Substitutions in an antibody against the Obg OCT domain

The target is the OCT domain of the GTPase Obg from Malacoplasma penetrans: KVEKEQEDIVTYEKDENRIWVVSSKRIAYWFNRIPFNTDENVTRFMQKIKMDEIEQTLKDKGAKIGDSFRIQDVMFEIN

The starting antibody Fv, numbered sequentially along each chain, is: VH: QVQLVQSGAEVKKPGASVKVSCKASGYTFTSYYMHWVRQAPGQGLEWMGYIYPSSGYTKYNEKFKGKATMTSDTSASTAYMELSSLRSDDTAVYYCAREGRYENDLAYWGQGTTVTVSS VL: DIVMTQSPSTLSASVGDRVTITCKASQSVLGDLAWYQQKPGKAPKLLISDVSSLQSGVPSRFSGSGSGTEFTLTISSLQPDDFATYFCQQYFNTPYTFGQGTKLEIK

The two are predicted to dock like this:
Amino acid sequence: KVEKEQEDIVTYEKDENRIWVVSSKRIAYWFNRIPFNTDENVTRFMQKIKMDEIEQTLKDKGAKIGDSFRIQDVMFEIN
Amino acid sequence: QVQLVQSGAEVKKPGASVKVSCKASGYTFTSYYMHWVRQAPGQGLEWMGYIYPSSGYTKYNEKFKGKATMTSDTSASTAYMELSSLRSDDTAVYYCAREGRYENDLAYWGQGTTVTVSS
Amino acid sequence: DIVMTQSPSTLSASVGDRVTITCKASQSVLGDLAWYQQKPGKAPKLLISDVSSLQSGVPSRFSGSGSGTEFTLTISSLQPDDFATYFCQQYFNTPYTFGQGTKLEIK
């Protein structure tokens, strides 16, 4: 093997309040590096983690537009 | 060692379709987004879109919606791009390119596939 | 779409010269800017990501700087191997877009 195995799987799990929790190594990486203090930074974060794919995956799992989901301790709404 | 090997050059007539392949090796194919980039003769580079092989999710540059269709075969570690209803202005070199580890820049490139559309 | 404009379109320089290529974005791309080198008949090669981060194996004579909307690629002492076309690219927001390219000709 020339390259270390890069298992970065996006996981989708419900917490005790039935809220979807979305996590991956990539999401954690950017969550810890981009402050959520401007619209530009939020846009950057969403692009880095491929938020539109996350939202589509949640819809495919039965979520509806307007439902909440969580990344770490921050709540988001599905668009 | 990451390597992207594309299918060979194609000559097509207007109205035909073409499907370009990009076989990946040296990394976990399903863990990285694969992009497609076009370069018309003597021109710059145009981003066409990307696919995530694990899910099949695609995102297209609006300019290429309806023209390009990106797919992948995870069992063959191969990404594909099909161009439909070819016109002479689709003549270009088409590249596949893999994202970096966490960044959206294009760290690794295939050698390119020349598609020539002429009567 | 974010338009990336490079200048100059063509640049002639001698071995040993310091060369600067400029890339201007039509709106802020923060730090999501890369530079690529492309030699005739070859695929582009990523040189610099995140404005200033040199890729592995890229000679230290290459450097990048800038922020927001204006960025530069500098080659501190031009070598014969640096004959190529250079592209900047933003990856802040889709569609990702490239500059039109700068052809560097070495005398």
């Amino acid at each position: 093997k020339v390259e270390k195995e890069q298992e970065d799987i996006v996981t989708y799990e419900k917490d005790e309040n039935r809220i979807w929790v979305v996590s991956s190594k990539r999401i954690a990486y950017w969550f810890n590096r981009i402050p959520f203090n401007t619209d530009e930074n939020v846009t950057r974060f969403m692009q880095k983690i491929k938020m539109d794919e996350i939202e589509q995956t949640l819809k495919d799992k039965g979520a509806k537009i307007g439902d909440s989901f969580r990344i770490q301790d921050v709540m988001f709404e599905i668009n | 060692q990451v390597q992207l090997v594309q299918s060979g050059a194609e000559v097509k007539k207007p109205g035909a379709s073409v499907k370009v392949s990009c076989k990946a090796s040296g990394y976990t194919f399903t863990s990285y987004y694969m992009h497609w980039v076009r370069q018309a003769p003597g021109q710059g580079l145009e981003w066409m879109g990307y696919i995530y092989p694990s899910s099949g999710y695609t995102k297209y540059n609006e300019k290429f919606k309806g023209k390009a269709t990106m797919t992948s075969d995870t069992s063959a570690s191969t990404a594909y791009m099909e161009l439909s209803s070819l016109r002479s202005d689709d003549t270009a070199v088409y590249y596949c390119a893999r994202e970096g580890r966490y960044e959206n820049d294009l760290a690794y490139w295939g050698q390119g596939t020349t598609v020539t559309v002429s009567s | 779409d974010i338009v990336m404009t490079q200048s100059p379109s063509t640049l002639s320089a001698s071995v040993g010269d310091r060369v600067t290529i400029t890339c201007k974005a039509s709106q802020s791309v923060l730090g999501d800017l890369a530079w690529y080198q492309q030699k005739p008949g070859k695929a582009p090669k990523l040189l610099i990501s995140d404005v200033s981060s040199l890729q592995s194996g890229v000679p230290s004579r290459f450097s990048g700087s800038g922020s927001g909307t204006e960025f530069t690629l500098t080659i501190s002492s031009l070598q014969p191997d640096d004959f190529a076309t250079y592209f900047c690219q933003q990856y802040f927001n889709t569609p990702y877009t490239f500059g039109q390219g700068t052809k560097l000709e070495i005398k």

All structures and binding outcomes here are computed predictions, untested by experiment.

Trial 1 puts tyrosine in place of heavy Arg101 and aspartate in place of heavy Glu103. The arginine hydrogen-bonds to target Gln6, while the glutamate rests on target Trp30 and forms a salt bridge with Lys48. The variant is predicted to gain affinity, and both substitutions are kept. Tyr101 only grazes target Gln6, but Asp103 retains the glutamate's contacts and also lies against target Lys48. The shorter acid may fit that lysine more snugly, though neither substitution is tested alone.

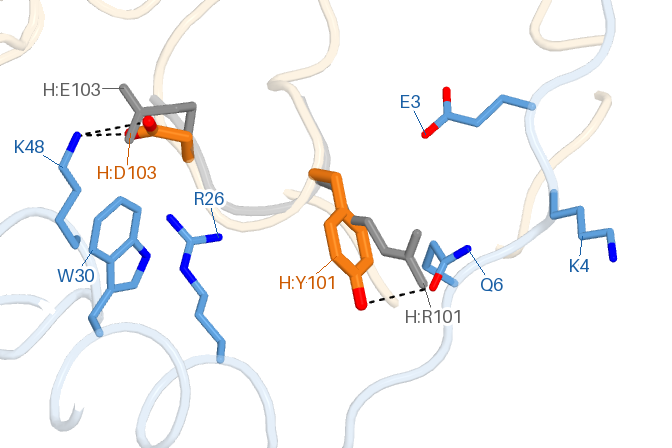
Tyrosine in place of heavy Arg101 and aspartate in place of heavy Glu103, old side chains gray and new ones orange, with target residues including Gln6, Trp30 and Lys48 in blue. In every panel, a dashed line is a polar contact in that particular model; the description keeps to bonds found in a majority of the models.

Trial 2 puts lysine in place of light Leu30, which lies against target Glu40 and Arg44, and tyrosine in place of light Thr94, which brushes target Gln47. In this mutant, predicted binding is greatly diminished, and the pair is dropped. Lys30 forms a salt bridge with target Glu40 but leaves Arg44, and Tyr94 settles against target Gln47. Heavy Tyr102 and Asn104 lose some hydrogen bonding. A positive charge may sit poorly beside target Arg44, or the bulky tyrosine may disturb neighboring loops.

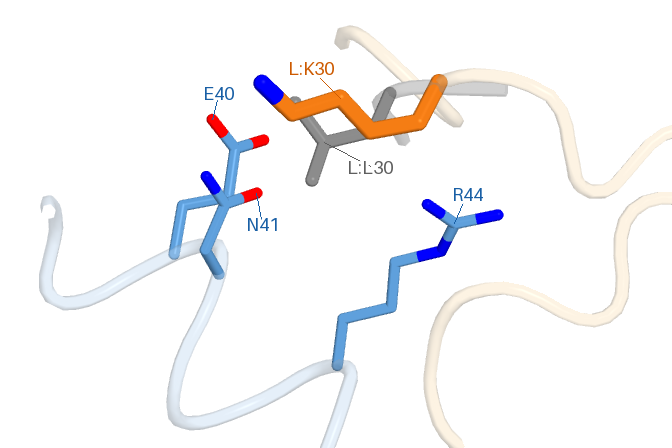
Lysine in place of light Leu30, with target Glu40, Asn41 and Arg44.

Trial 3 tests phenylalanine in place of heavy Tyr52, which leans on target Glu53, and tyrosine in place of heavy Arg98, which has no lasting target contact. The computed affinity declines from the best design so far, so neither is kept. Phe52 scarcely reaches target Glu53, Tyr98 finds no partner, and heavy Asn104 loses its hydrogen bond to the backbone of target Gln47. These small changes do not reveal which substitution is responsible.

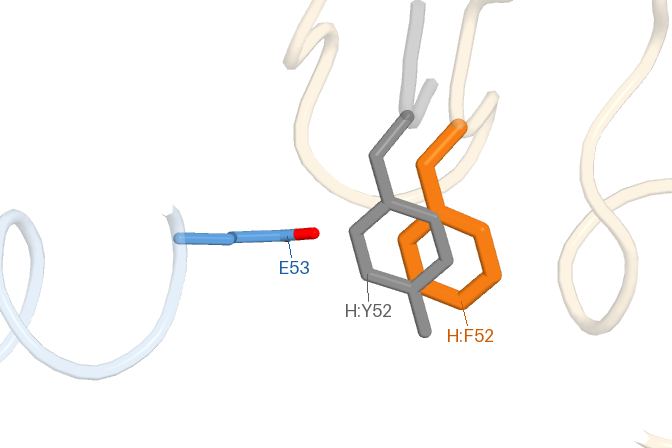
Phenylalanine in place of heavy Tyr52, with target Glu53.

Trial 4 puts glycine in place of heavy Thr28 and serine in place of light Phe92. The threonine hydrogen-bonds to target Glu5, and the phenylalanine covers target Glu40, Thr43 and Arg44. The variant is expected to keep about the same affinity, and it is not adopted. Both smaller residues make only glancing contact, while heavy Ser31 now meets target Glu7 and Asp8. Gains elsewhere may offset the lost contacts.

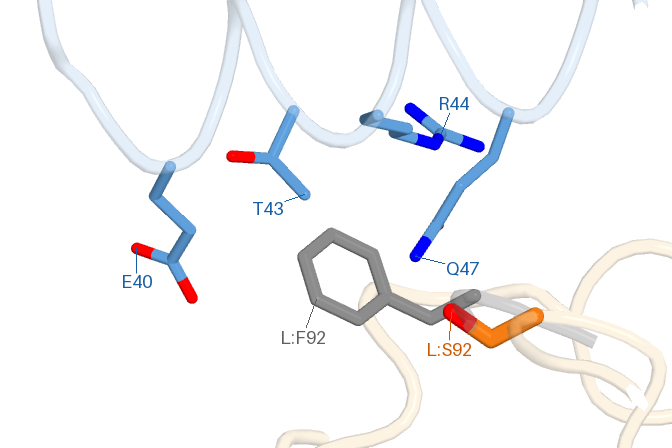
Serine in place of light Phe92, with target Glu40, Thr43, Arg44 and Gln47.

Trial 5 brings histidine in place of heavy Tyr33 and phenylalanine in place of light Leu30. The tyrosine rests on target Lys50 and hydrogen-bonds to Glu53, and the leucine touches target Glu40 and Arg44. Modelled binding is enhanced, and both substitutions carry forward. His33 keeps the tyrosine's contacts and also nestles against target Glu53, while Phe30 has the leucine's partners. Elsewhere, heavy Val2 and Tyr108 engage target Glu5. The compact, polar histidine may fit better between opposite charges, and the phenyl ring may offer the arginine a broader surface, but their contributions cannot be separated.

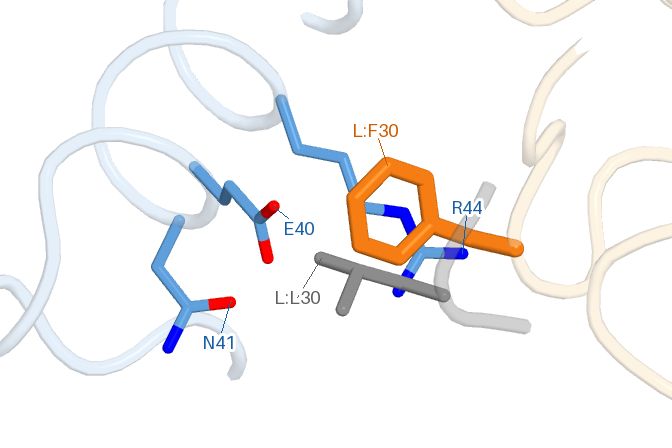
Phenylalanine in place of light Leu30, with target Glu40, Asn41 and Arg44.

Trial 6 puts glutamate in place of light Asp50 and alanine in place of light Val51. Neither original residue contacts the target steadily. The predicted affinity improves on the best design so far, and both substitutions are kept. Glu50 forms a salt bridge with target Arg44, while Ala51 stays out of contact. Glutamate's extra methylene plausibly brings the charge within reach, although an indirect effect of the alanine remains possible.

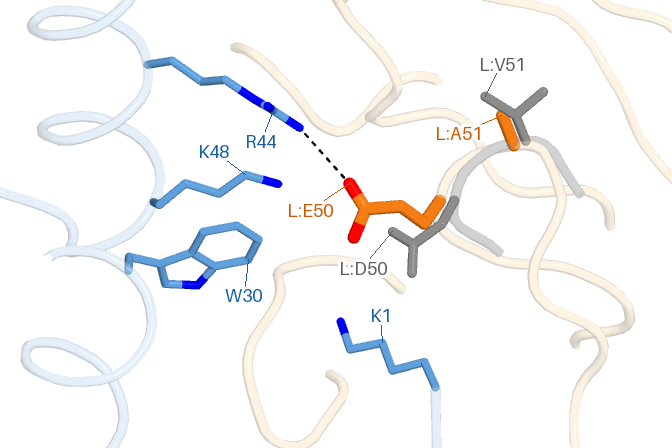
Glutamate in place of light Asp50 and alanine in place of light Val51, with target Trp30, Arg44 and Lys48.

Trial 7 tests serine in place of heavy Thr28, now lying against target Glu7, and glycine in place of heavy Tyr108, which touches and hydrogen-bonds to target Glu5. The variant is predicted to hold roughly the same affinity and is set aside. Ser28 keeps the threonine's contact, Gly108 loses the tyrosine's, and heavy Tyr101 reaches target Asp8. The Tyr108 contact therefore seems dispensable, or easily compensated.

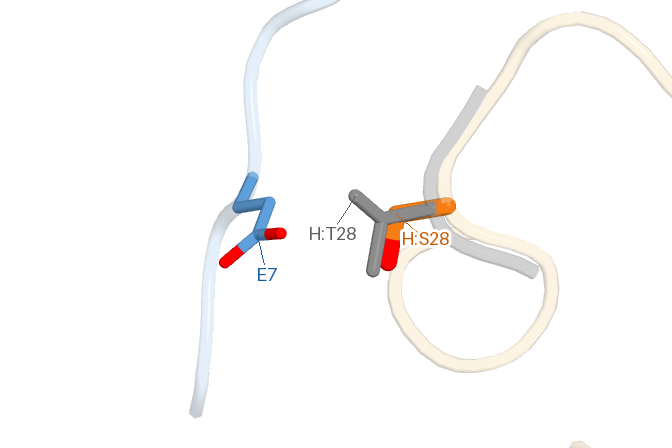
Serine in place of heavy Thr28, with target Glu7.

Trial 8 restores arginine in place of heavy Tyr101 and leucine in place of light Phe30. By now the tyrosine lies along target Glu3 and Gln6, hydrogen-bonding to Gln6 and, through its backbone, to Glu3. The phenylalanine covers target Glu40 and Arg44. Predicted binding is diminished, so the aromatic residues stay. Arg101 only skims target Gln6, whereas Leu30 keeps the same partners. A looser hold on the target's N-terminal stretch is a likely cause, though the smaller leucine may contribute.

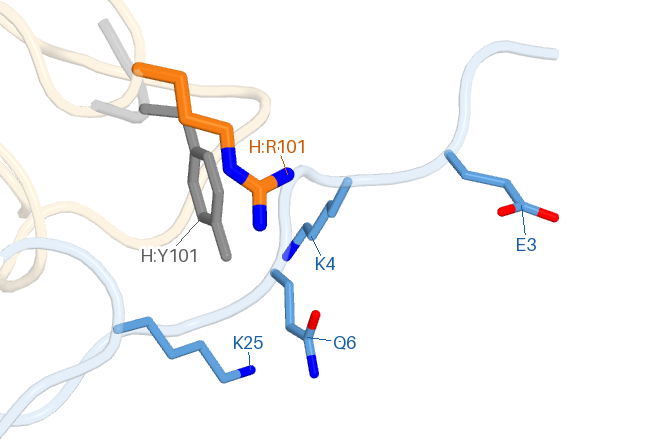
Arginine in place of heavy Tyr101, with target Glu3, Lys4, Gln6 and Lys25.

Trial 9 puts threonine in place of heavy Lys59 and tyrosine in place of heavy Arg98. The lysine forms a salt bridge with target Asp52, and the arginine now pairs with target Glu3 and Glu5. The computed affinity falls far below that of the best design so far, and the variant is discarded. Neither new residue holds a target contact. Removing positive partners from these acidic patches probably explains the drop. Tyr98 also features in the decline of trial 3, when the arginine had no partner, so it may additionally disturb the loop.

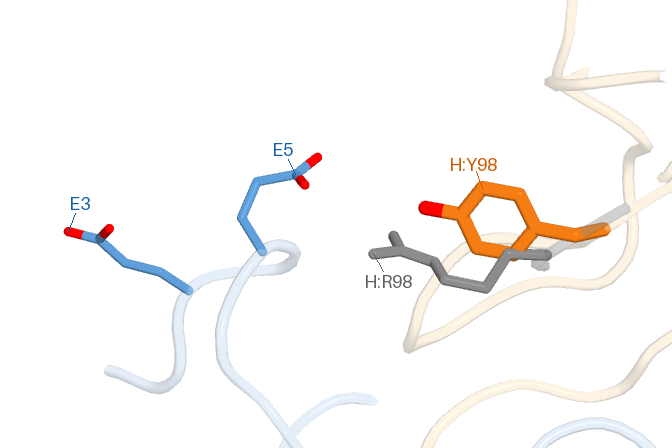
Tyrosine in place of heavy Arg98, with target Glu3 and Glu5.

Trial 10 combines phenylalanine in place of heavy Tyr52 with glutamate in place of heavy Tyr57. Both tyrosines touch target Glu53, and Tyr57 also meets target Gln56 and hydrogen-bonds to Asp52. The variant is predicted to lose much of its affinity and is not kept. It cannot be placed reliably on the target, so its contacts are unknown. Repulsion between the new glutamate and target Asp52 and Glu53 is a reasonable guess.

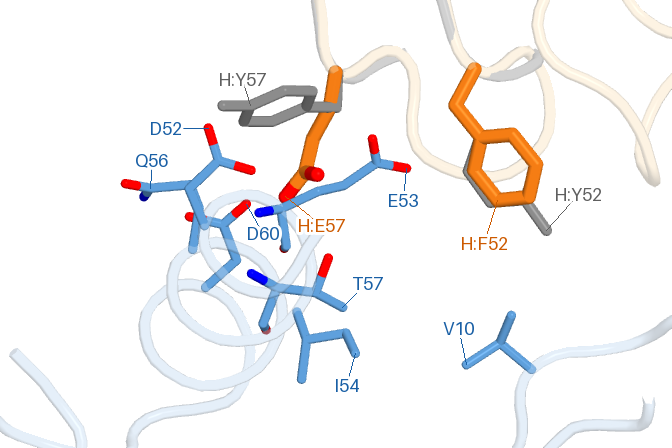
Glutamate in place of heavy Tyr57 and phenylalanine in place of heavy Tyr52, laid onto the earlier design's pose, with target Asp52, Glu53, Gln56 and Asp60.

Trial 11 puts leucine in place of heavy Tyr50, which rests against target Lys50, and glutamate in place of light Ser49, a framework residue that grazes target Lys1. Modelled binding is sharply diminished, and both are dropped. Neither new side chain contacts the target steadily, and contacts along the target's N-terminal stretch rearrange. Leucine may be too short to support the lysine as the ring did, and the added acid may sit badly beside light Glu50.

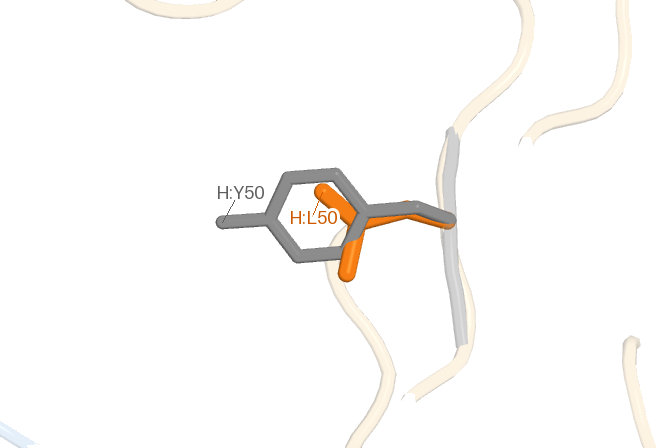
Leucine in place of heavy Tyr50, with the old binder laid onto the new pose and no target residue near enough to draw.

Trial 12 tests histidine in place of heavy Tyr32 and asparagine in place of heavy Ser55. The tyrosine hydrogen-bonds to the backbone of target Lys4 and Gln6, while the serine just brushes target Glu53. The expected affinity declines from the best design so far, which stands. His32 hardly reaches target Gln6, Asn55 hydrogen-bonds to target Thr57, and heavy Ser31 loses its bond to the backbone of target Asp8. Histidine probably lacks the reach of the tyrosine hydroxyl, and the asparagine's new bond does not appear to compensate.

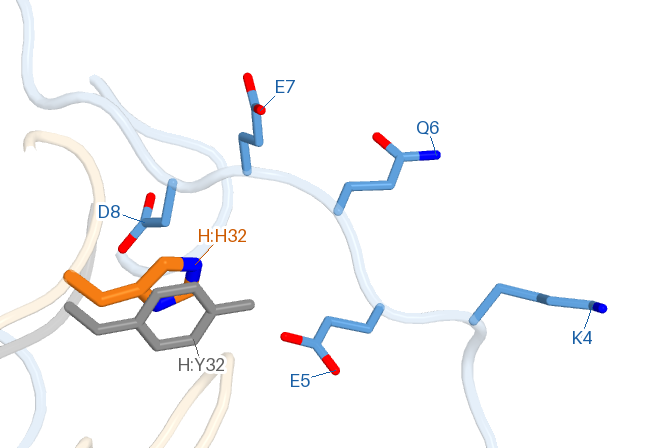
Histidine in place of heavy Tyr32, with target Lys4 through Asp8.

Trial 13 puts lysine in place of heavy Tyr27 and tryptophan in place of heavy Tyr102. Tyr27 skims target Glu5. Tyr102 lies against target Arg26 and Tyr29, and its backbone hydrogen-bonds to target Arg26 and Trp30. The variant is predicted to lose a great deal of affinity and is discarded. Lys27 has no stable partner. Trp102 spreads onto target Glu3, Lys4 and Lys25, but the binder shifts, and heavy Val2 and Ser31 lose contacts. The larger ring may gain its contacts by displacing the surrounding interface.

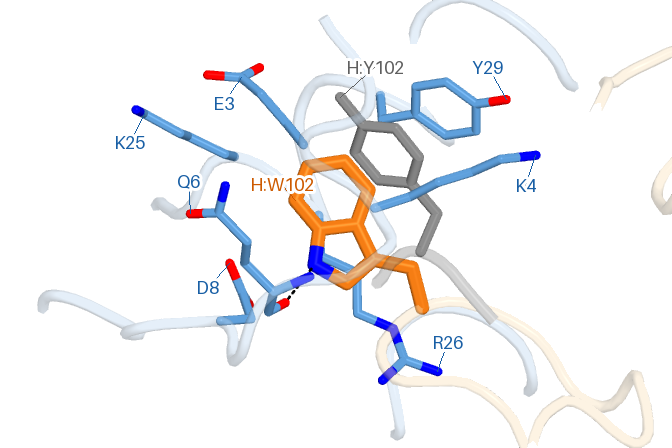
Tryptophan in place of heavy Tyr102, with target Glu3, Lys4, Lys25, Arg26 and Tyr29.

Trial 14 pairs phenylalanine in place of heavy Tyr52, which leans on target Glu53, with aspartate in place of light Asn93, which hydrogen-bonds to target Gln47. Predicted binding is essentially preserved, and the variant is not adopted. Both new residues reproduce the old contacts. The Tyr52 hydroxyl thus seems unnecessary, which points toward the accompanying substitutions as the trouble in trials 3 and 10.

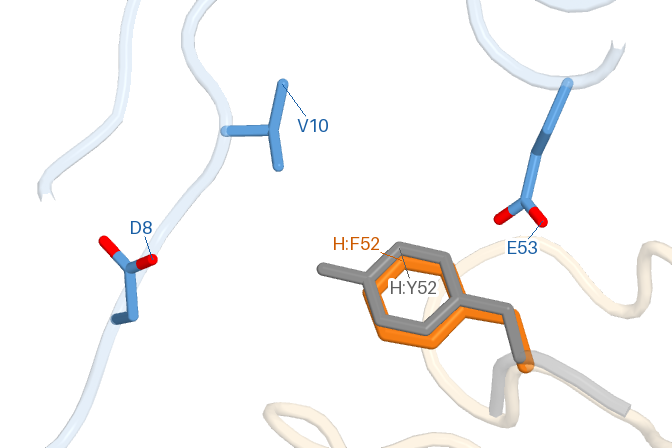
Phenylalanine in place of heavy Tyr52, with target Asp8, Val10 and Glu53.

Trial 15 puts methionine in place of heavy His33 and glutamate in place of heavy Asp103. The histidine touches target Lys50 and hydrogen-bonds to Glu53, and the aspartate pairs closely with target Lys48. The computed affinity drops steeply from the best design so far, and neither is kept. Met33 retains target Lys50 but loses Glu53. Glu103 keeps the salt bridge but rests on target Trp30 instead of Lys48. Methionine's inability to donate a side-chain hydrogen bond may matter, as may the longer acid's fit.

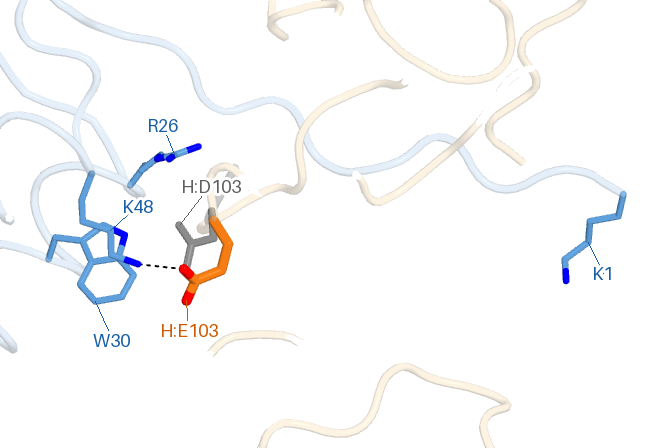
Glutamate in place of heavy Asp103, with target Arg26, Trp30 and Lys48.

Trial 16 tests alanine in place of heavy Gly26, which grazes target Glu5, and arginine in place of heavy Glu99, which forms salt bridges with target Arg26 and Lys50. The variant is expected to keep about the same affinity and is not carried forward. Ala26 has no lasting contact. Arg99 lies against target Arg26, close to its positive charge and that of target Lys50. The contacts do not explain why this charge reversal is tolerated.

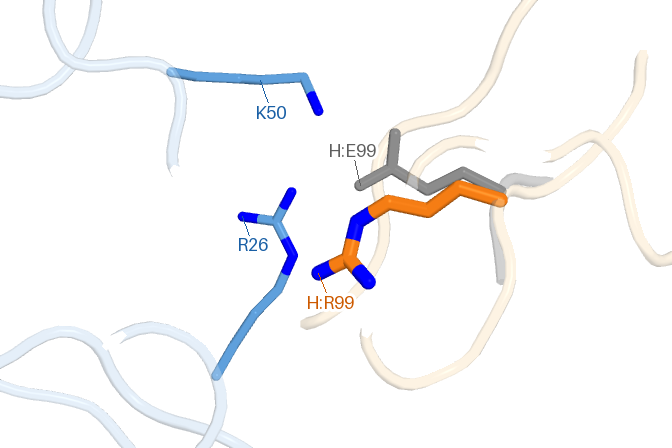
Arginine in place of heavy Glu99, with target Arg26 and Lys50.

The best design overall comes from trial 6 and is predicted to bind far better than the start. It carries heavy His33, Tyr101 and Asp103 with light Phe30, Glu50 and Ala51: VH: QVQLVQSGAEVKKPGASVKVSCKASGYTFTSYHMHWVRQAPGQGLEWMGYIYPSSGYTKYNEKFKGKATMTSDTSASTAYMELSSLRSDDTAVYYCAREGYYDNDLAYWGQGTTVTVSS VL: DIVMTQSPSTLSASVGDRVTITCKASQSVFGDLAWYQQKPGKAPKLLISEASSLQSGVPSRFSGSGSGTEFTLTISSLQPDDFATYFCQQYFNTPYTFGQGTKLEIK

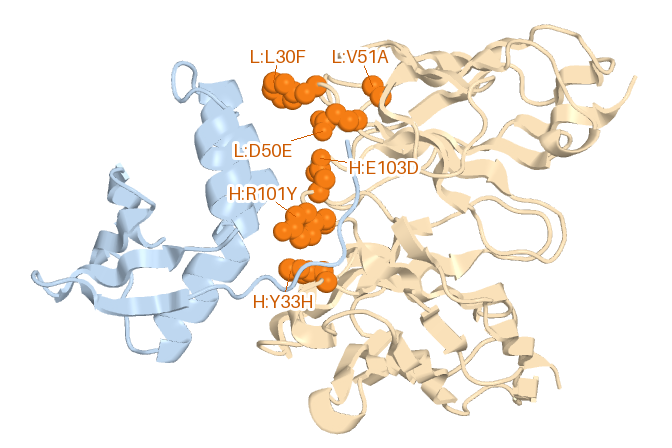
The final complex, with the target pale blue, the binder pale orange and side chains that differ from the start as orange spheres.

Because the substitutions come in pairs, preferences at single positions are inferences. The predictions mostly favor complementary charges of suitable length: glutamate at light 50 for target Arg44, aspartate at heavy 103 for target Lys48, lysine at heavy 59 for target Asp52, and arginine at heavy 98 for target Glu3 and Glu5. They also favor rings. Heavy Tyr32 and Tyr101 hydrogen-bond to the target's N-terminal stretch, heavy His33, Tyr50 and Tyr57 cover the region from target Lys50 to Gln56, and light Phe30 lies over target Glu40 and Arg44.

The predictions disfavor variants with an acid at heavy 57, a positive charge at light 30, a non-aromatic side chain at heavy 33 or 50, or a ring larger than tyrosine at heavy 102. They tolerate the changes tried at heavy 26, 28, 99 and 108 and light 92 and 93, so a visible contact is not always one this target requires.